# Editing a nanobody against a bacterial A/B barrel protein

The starting design is a 120-residue nanobody that sits against a helix of its target, a bacterial stress-response A/B barrel domain-containing protein, and reaches across to the loop and strand that follow.

Target sequence: MTHNVFFWLKDNQNIKLFESEAIKLTLIDSVDRGTLGKTALTPEREVTDKSFTYHLSLSFSNIDAHNAYQDDSIHKDFVSKCKDMWERVIVYDTEDII

Starting nanobody: QWQLVESGGGLVQAGGSLRLSCTASGFIFSLLIIGWYRQTAGNEREWVALILPNGRAIYADSVKGRFTISRDNAKNTVYLQMNSLKPEDTAVYYCTAYDMRPGRPKKQYWGQGTPVTVSS

Predicted structure:
Amino acid sequence: MTHNVFFWLKDNQNIKLFESEAIKLTLIDSVDRGTLGKTALTPEREVTDKSFTYHLSLSFSNIDAHNAYQDDSIHKDFVSKCKDMWERVIVYDTEDII
Amino acid sequence: QWQLVESGGGLVQAGGSLRLSCTASGFIFSLLIIGWYRQTAGNEREWVALILPNGRAIYADSVKGRFTISRDNAKNTVYLQMNSLKPEDTAVYYCTAYDMRPGRPKKQYWGQGTPVTVSS
Repeated sequence: MTHNVFFWLKDNQNIKLFESEAIKLTLIDSVDRGTLGKTALTPEREVTDKSFTYHLSLSFSNIDAHNAYQDDSIHKDFVSKCKDMWERVIVYDTEDII
Repeated sequence: QWQLVESGGGLVQAGGSLRLSCTASGFIFSLLIIGWYRQTAGNEREWVALILPNGRAIYADSVKGRFTISRDNAKNTVYLQMNSLKPEDTAVYYCTAYDMRPGRPKKQYWGQGTPVTVSS
């Protein structure tokens, strides 16, 4: 399964701190593979939403690994340090068909 | 066949400095995320510092401003400069590496540890 999180940060935030703490999430033991990205320079299209600041993408072997990630102290520490930095967050969890 | 070998630990008085080294072999060193965790007796290993392939460093809050991590890709070596040491920094320091090669689950490797004692 893939855990996709889109963050909209407030203005004038310490982006170096946010990026450092979010990178630590990709290194949590139960995460198979993780990336932290920004909006890409693709052409503007009707279906393109470039308003988000960061995309966190985490893959897990199963739902138990996802739940272990949610309970990890590094994840709790990230929320404690960073939740006041964003004005909006959206999560899209997906299960692979292929 | 792979190795992570730590050195530079020892006894130092509070306020002093130490420089830890970790030499990696059996890896594509330039592709590693590498750095240190530490462990006190009876506790879990805690994050200290990591350095990304591009040279960006990530620190635990408890060491920011006092510790500096750096890497030398030519020597397959990562360094931890520890300044303004406190008795609370007393621990076994473990070199660790993450193999982040694309198309694979990440894998973490550990060294054997180097003891650091900071006396008051």

Every structure and every effect on binding here is computed rather than measured. Residues are numbered sequentially along each chain, without an antibody numbering scheme.

On the helix, target Leu27 is surrounded by binder Ile33, Trp47, Tyr98, Met100 and Lys106, while target Ile23 lies against Leu52 and Ile58 of the binder's CDR2 loop. In the CDR3 loop, Lys106 also hydrogen-bonds to the backbone of target Ile28, Val31 and Asp32. Salt bridges join binder Arg56 to target Glu19 and binder Asp61 to target Lys81.

Each round edits the best design so far and is compared with it.

## Round 1: R56K

What does R56K do to binding?

Prediction: It impairs it. In CDR2, Arg56 pairs with target Glu19 and hydrogen-bonds to the backbone of target Lys16. Lysine keeps the salt bridge and reaches target Ile23, but loses that hydrogen bond and the packing against Glu19. Keeping the charge is apparently not enough, and the starting design stays.

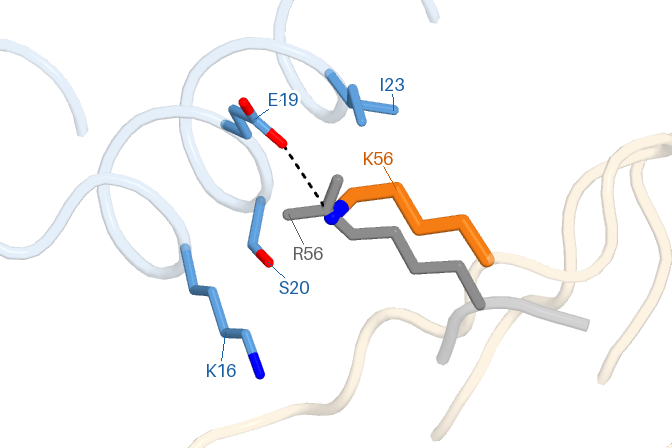
R56K beside target Lys16, Glu19, Ser20 and Ile23, with the old side chain gray, the new one orange and target residues blue. Dashes in these pictures mark polar contacts in a single prediction; the discussion ignores those that don't recur across predictions.

## Round 2: L52F, R56K and G103V

With L52F, R56K and G103V, does the binder become less sticky?

Prediction: Yes, far less sticky. Binder Leu52 normally rests on target Ile23, Arg56 pairs with target Glu19, and Gly103 grazes target Arg33. The variant cannot be placed reliably. Phenylalanine may crowd the helix or valine may restrict CDR3, but neither is separated from the already unfavorable R56K.

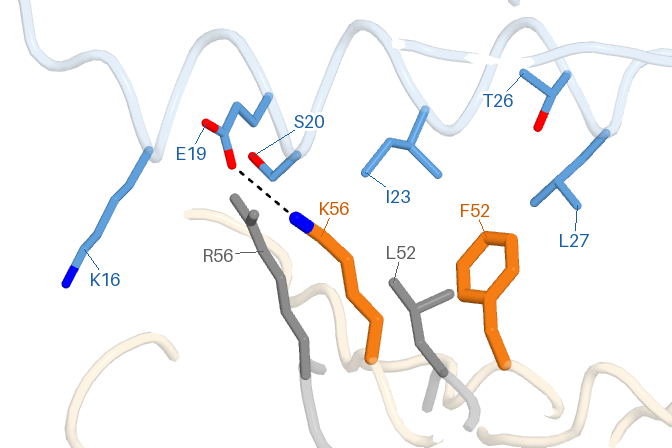
R56K and L52F near target Glu19, Ile23 and Leu27.

## Round 3: P102V and K106R

Do P102V and K106R improve binding, or are they a liability?

Prediction: They are a serious liability, and no dependable pose emerges. In CDR3, Pro102 only brushes target Arg33, whereas Lys106 grips the target loop's backbone. Arginine's broader tip may not fit there, although losing proline could also loosen CDR3.

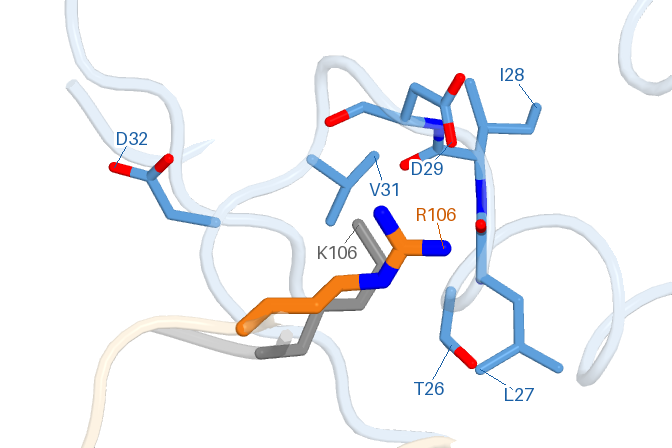
K106R laid onto the earlier design's pose, near target Leu27, Ile28, Val31 and Asp32.

## Round 4: P105N

How does P105N affect complex formation?

Prediction: Complex formation is favored. Pro105 in CDR3 hardly reaches target Asp32, but asparagine packs against it and hydrogen-bonds to target Arg33. The backbone of binder Gly103 also gains a bond to Arg33. A polar, less constrained residue probably suits this charged strand better. P105N is carried forward.

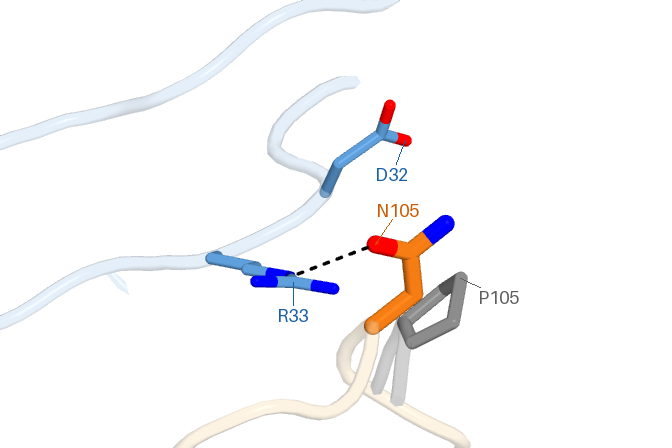
P105N beside target Asp32 and Arg33.

## Round 5: L31I, R56M and Q108H

Would L31I, R56M and Q108H hurt how the binder sticks?

Prediction: No, they should help. Met56 trades arginine's polar bonds for packing along target Glu19, Ser20 and Ile23, a plausible job for a flexible, nonpolar chain. Binder position 31 still has no lasting contact, and position 108 still only skims target Asp29.

Elsewhere, binder Met100 gains target Thr26, and Lys106 bonds to the backbone of target Leu27. No single edit can take the credit, and all three are carried forward.

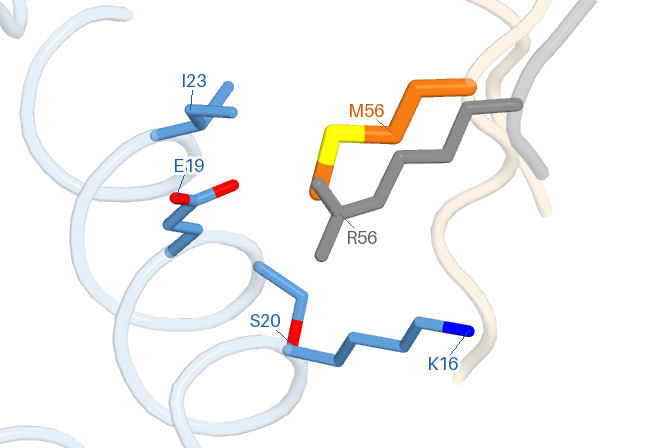
R56M beside target Lys16, Glu19, Ser20 and Ile23.

## Round 6: I34M and R104Q

In which direction does binding move with I34M and R104Q?

Prediction: Upward, as binding improves. Position 34 in CDR1 has no steady contact before or after. In CDR3, Gln104 keeps the backbone hydrogen bond to target Arg33 while removing a positive charge near it, which might help. Binder Leu50 now meets target Leu27, and Gly103 loses its bond to Arg33. The contacts do not clearly explain the gain. Both edits are kept.

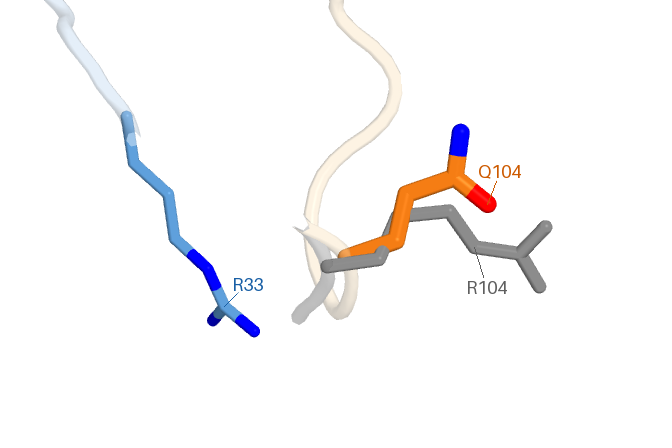
R104Q beside target Arg33.

## Round 7: M56Y and Y98N

What do M56Y and Y98N do to binding?

Prediction: They impair it badly. Binder Tyr56 hydrogen-bonds to target Glu19 and still touches Ile23, but the small, polar Asn98 in CDR3 nearly lets go of target Leu27. The pose shifts, adding CDR3 contacts along target Val31 to Arg33, while binder Leu52, Asp61 and Met100 part from target Ile23, Lys81 and Thr26, respectively. The new contacts seem poor compensation for that weakened hold.

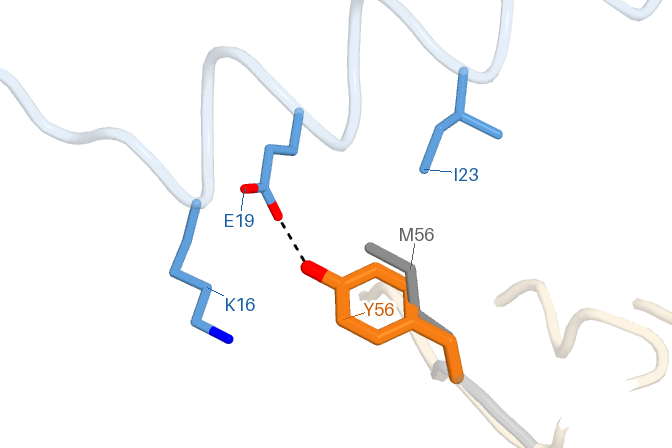
M56Y near target Lys16, Glu19 and Ile23, with the old binder laid onto the new pose.

## Round 8: R101A

With R101A, does the binder become less sticky?

Prediction: No, it is about equally sticky. By this stage Arg101 in CDR3 has no consistent target contact, and neither does alanine, so the long side chain looks dispensable. The best design so far keeps arginine.

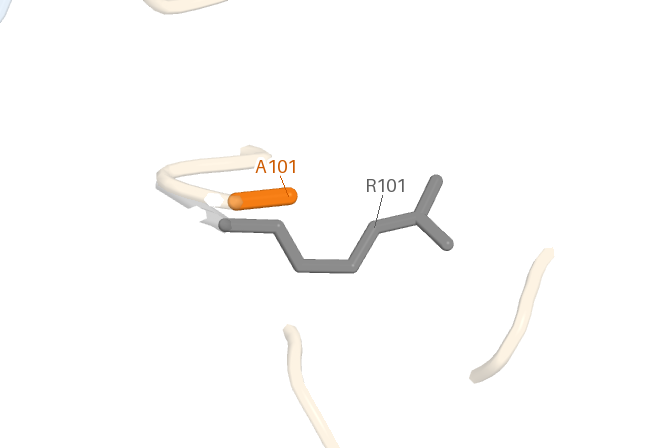
R101A, with no target residue close enough to draw.

## Round 9: I58T, M100H and K106H

Do I58T, M100H and K106H improve binding, or are they a liability?

Prediction: They are a major liability, leaving the binder's placement uncertain. Together they alter Ile58 on target Ser20 and Ile23, Met100 on target Thr26 and Leu27, and Lys106 on the target loop. Threonine and histidine probably offer too little nonpolar surface or reach, but the blame cannot be divided.

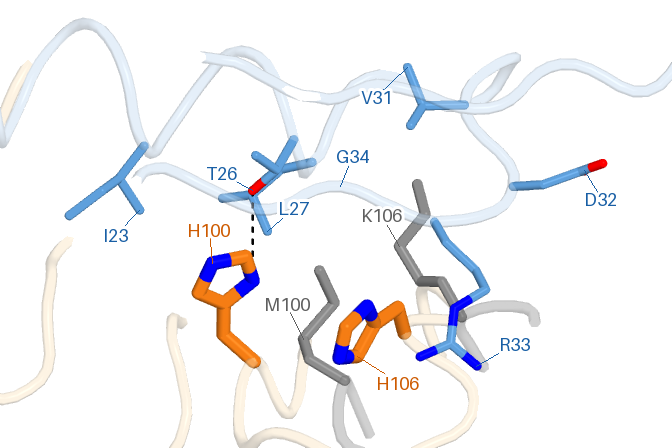
K106H and M100H near target Thr26, Leu27, Val31 and Asp32.

## Round 10: L32P and M100F

How do L32P and M100F affect complex formation?

Prediction: Complex formation is strongly disfavored. Binder Phe100 holds target Leu27 but loses Thr26, while Gly103 regains its bond to target Arg33. Position 32 has no steady contact either way. The rigid ring may fit less well than methionine, or proline may distort CDR1.

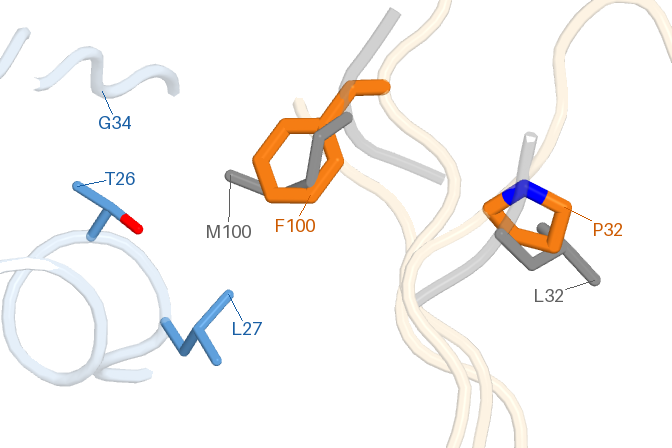
M100F and L32P, with target Thr26, Leu27 and Gly34.

## Round 11: I58W

Would I58W hurt how the binder sticks?

Prediction: Yes, considerably. Tryptophan keeps isoleucine's packing on target Ser20 and Ile23 and adds a hydrogen bond to Ser20, while binder Lys106 gains one to the backbone of target Thr26. However, binder Met56 loses its packing on the helix, and Asp61 loses its salt bridge to target Lys81. The bulky ring appears to fit at the expense of other residues.

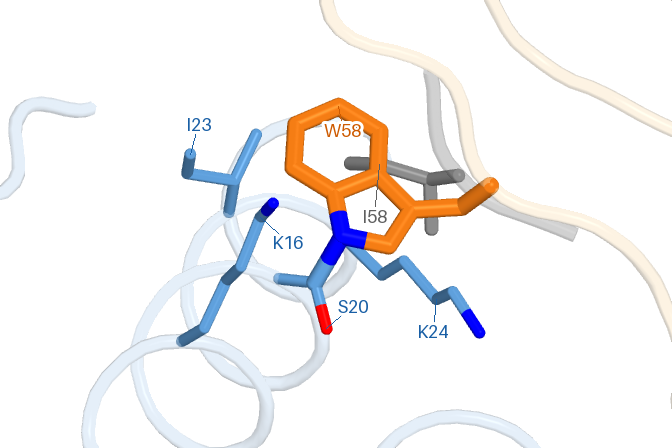
I58W beside target Lys16, Ser20, Ile23 and Lys24.

## Round 12: M100I

In which direction does binding move with M100I?

Prediction: Downward, as binding deteriorates. Met100 spans target Thr26 and Leu27, whereas isoleucine only grazes Leu27. Binder Ile33 picks up contact with Leu27 without making up the difference. The shorter, branched chain probably lacks the reach, even though it is also hydrophobic.

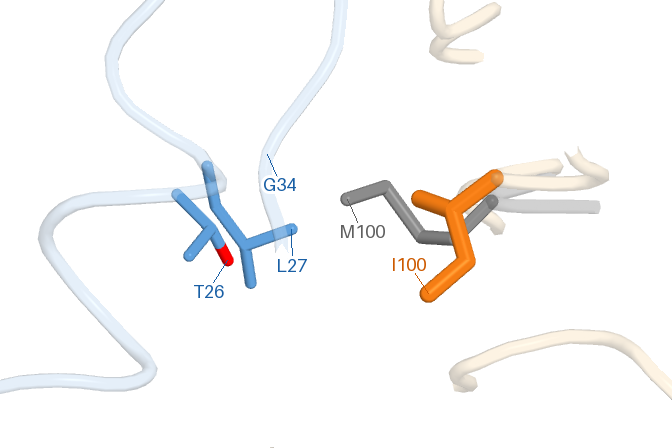
M100I beside target Thr26, Leu27 and Gly34.

## Round 13: K106F

What does K106F do to binding?

Prediction: It impairs it severely, and no trustworthy pose remains. Binder Lys106 packs against target Leu27 and Val31 while hydrogen-bonding to the backbone of Ile28 and Val31. Phenylalanine offers nonpolar surface, but its side chain cannot donate those bonds. This single edit suggests that lysine's slender stem and charged tip act as an anchor.

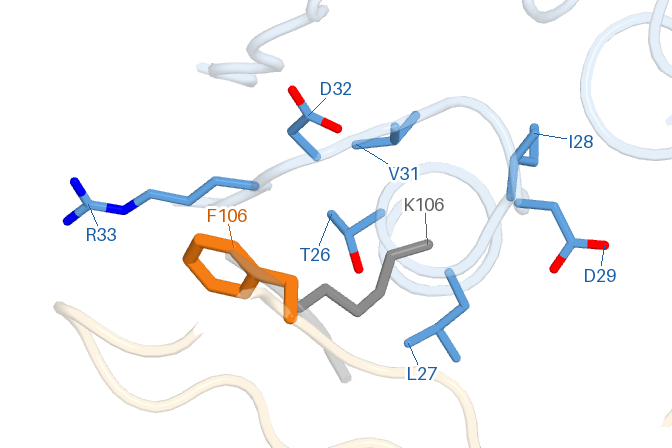
K106F beside target Leu27, Ile28, Val31 and Asp32.

## Round 14: I58Q and Y98L

With I58Q and Y98L, does the binder become less sticky?

Prediction: Yes, much less sticky, with no convincing arrangement of the complex. Glutamine puts a polar group where Ile58 meets target Ser20 and Ile23, and leucine removes the ring that covers target Leu27. Either change could undermine the hold on the helix.

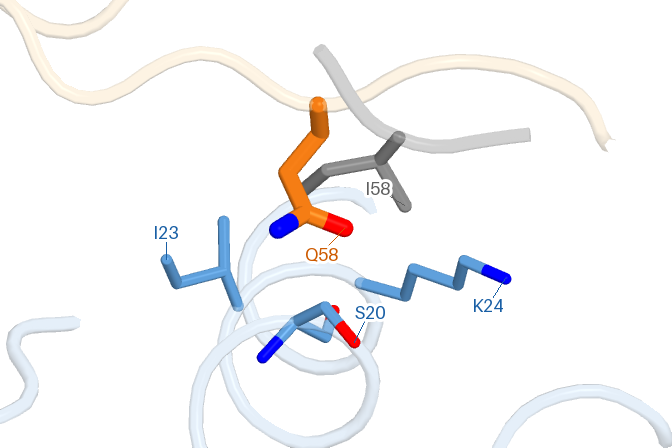
I58Q beside target Ser20, Ile23 and Lys24.

## Round 15: N105K

Does N105K improve binding, or is it a liability?

Prediction: Neither; it is roughly neutral. Lysine still lies against target Asp32 and forms a salt bridge with it, but gives up the hydrogen bond to target Arg33. Binder Lys106 also gains a bond to the backbone of target Thr26. The exchange seems to balance out, and Asn105 stays.

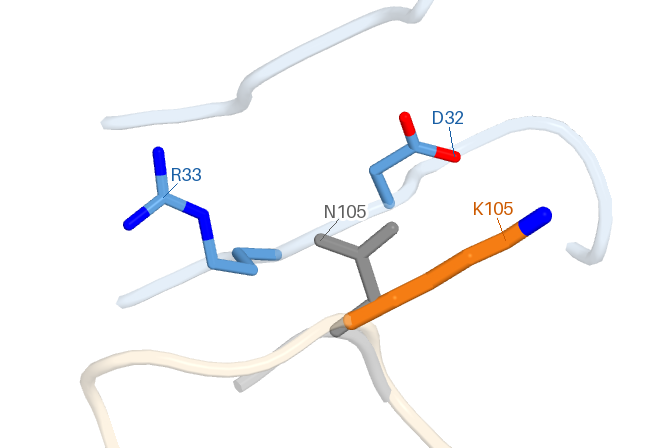
N105K beside target Asp32 and Arg33.

## Round 16: N105E

How does N105E affect complex formation?

Prediction: Complex formation is disfavored. Glutamate also rests against target Asp32 and loses the Arg33 bond, but it brings negative charges together. Repulsion would explain why it fares worse than either asparagine or lysine.

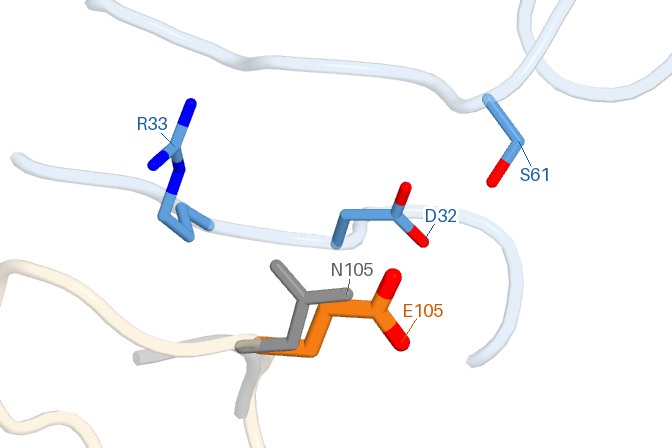
N105E with target Asp32, Arg33 and Ser61.

## Round 17: Y98V, M100N and Q104D

Would Y98V, M100N and Q104D hurt how the binder sticks?

Prediction: Yes, a great deal. In CDR3, Val98 scarcely reaches target Leu27, and Asn100 swaps packing on Thr26 and Leu27 for a hydrogen bond to the backbone of target Gly34. Asp104 loses the backbone bond to target Arg33, although binder Arg101 gains one. Uncovering Leu27 is a plausible cause, but the edits are not tested apart.

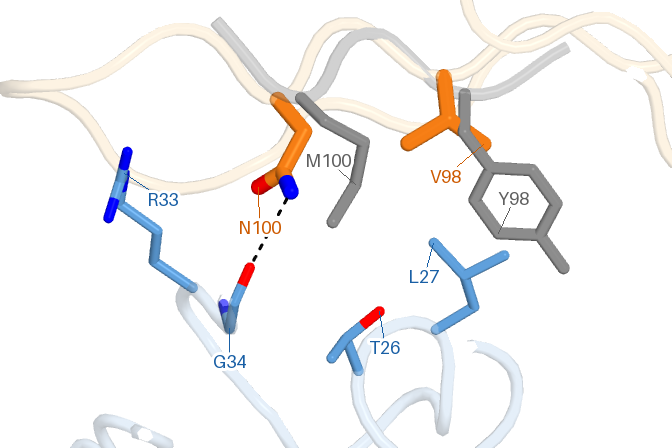
M100N and Y98V near target Thr26, Leu27, Arg33 and Gly34.

## Round 18: L50Y

In which direction does binding move with L50Y?

Prediction: Sharply downward. Leu50 in CDR2 sits against target Leu27, and with tyrosine the binder has no well-defined position. There may be too little room for a large ring with a polar tip.

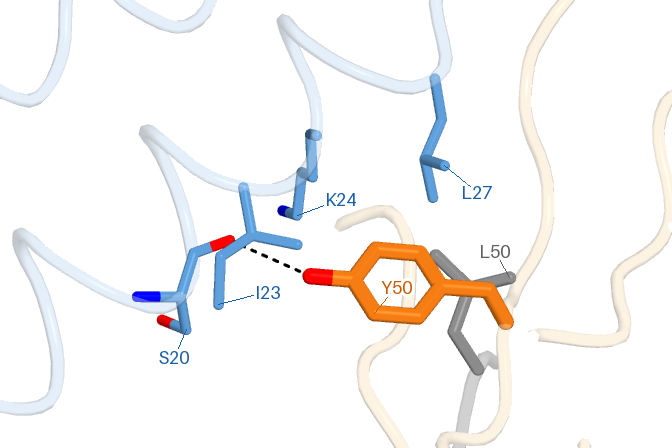
L50Y near target Ser20, Ile23, Lys24 and Leu27.

## Round 19: L50E, I58W and Y98W

What do L50E, I58W and Y98W do to binding?

Prediction: They impair it greatly, and the binder adopts a different pose. Glu50 leaves target Leu27 for salt bridges with target Lys24 and Lys81, close to the like-charged Glu21. Trp58 moves onto target Leu17, Glu21 and Met85, while Trp98 touches target Lys24, Leu27 and Ile74. Added charge and bulk probably spoil the original fit, and I58W is already harmful alone.

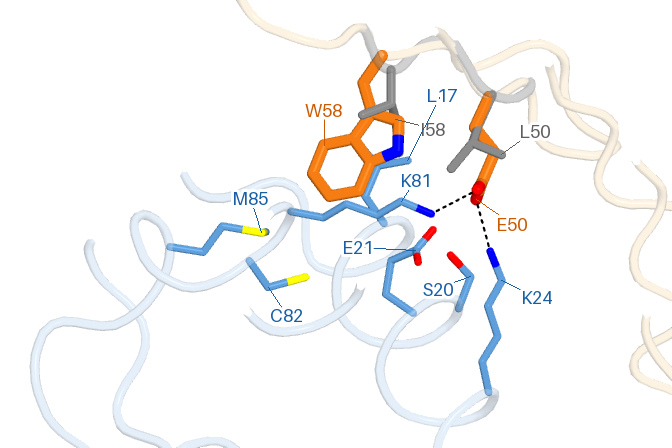
I58W and L50E near target Glu21, Lys24, Lys81 and Met85, with the old binder laid onto the new pose.

## The best design

The best design comes from round 6 and carries L31I, I34M, R56M, R104Q, P105N and Q108H. It is predicted to bind far better than the start, with moderate confidence in its modelled interface.

Final nanobody: QWQLVESGGGLVQAGGSLRLSCTASGFIFSILIMGWYRQTAGNEREWVALILPNGMAIYADSVKGRFTISRDNAKNTVYLQMNSLKPEDTAVYYCTAYDMRPGQNKKHYWGQGTPVTVSS

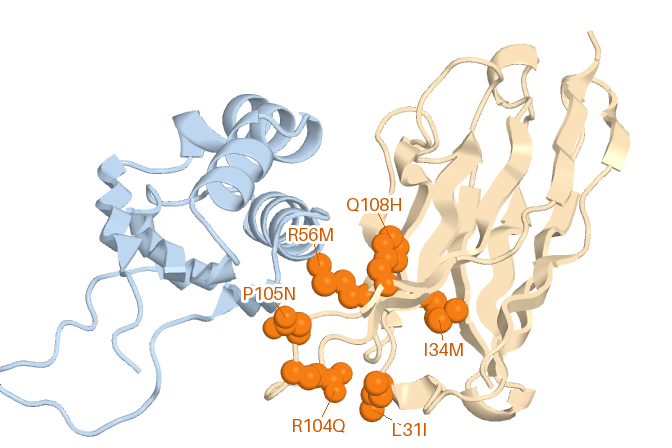
The whole final complex, with the target pale blue, the binder pale orange and side chains that differ from the start as orange spheres.

## What this target wants from a binder

The predictions favor closely fitted nonpolar cover on the target helix. Binder Leu50, Tyr98 and Met100 surround target Leu27, while Leu52, Met56 and Ile58 cover target Ile23. Single edits support modest aliphatic side chains at 50 and 58 and a long, flexible one at 100. The case for Leu52, Met56 and the ring of Tyr98 rests on combined edits. From the framework, Trp47 meets target Lys24 and Asp61 pairs with target Lys81.

Along the target's loop and strand, the predictions favor lysine at binder position 106 for both packing and hydrogen bonds. Position 105 suits asparagine or lysine beside target Asp32, and position 104 holds target Arg33 through its backbone.

They disfavor large rings at binder positions 50, 58 and 106, a short, branched chain at 100, a negative charge at 105, and changes that gain polar contacts by giving up cover on target Ile23 and Leu27.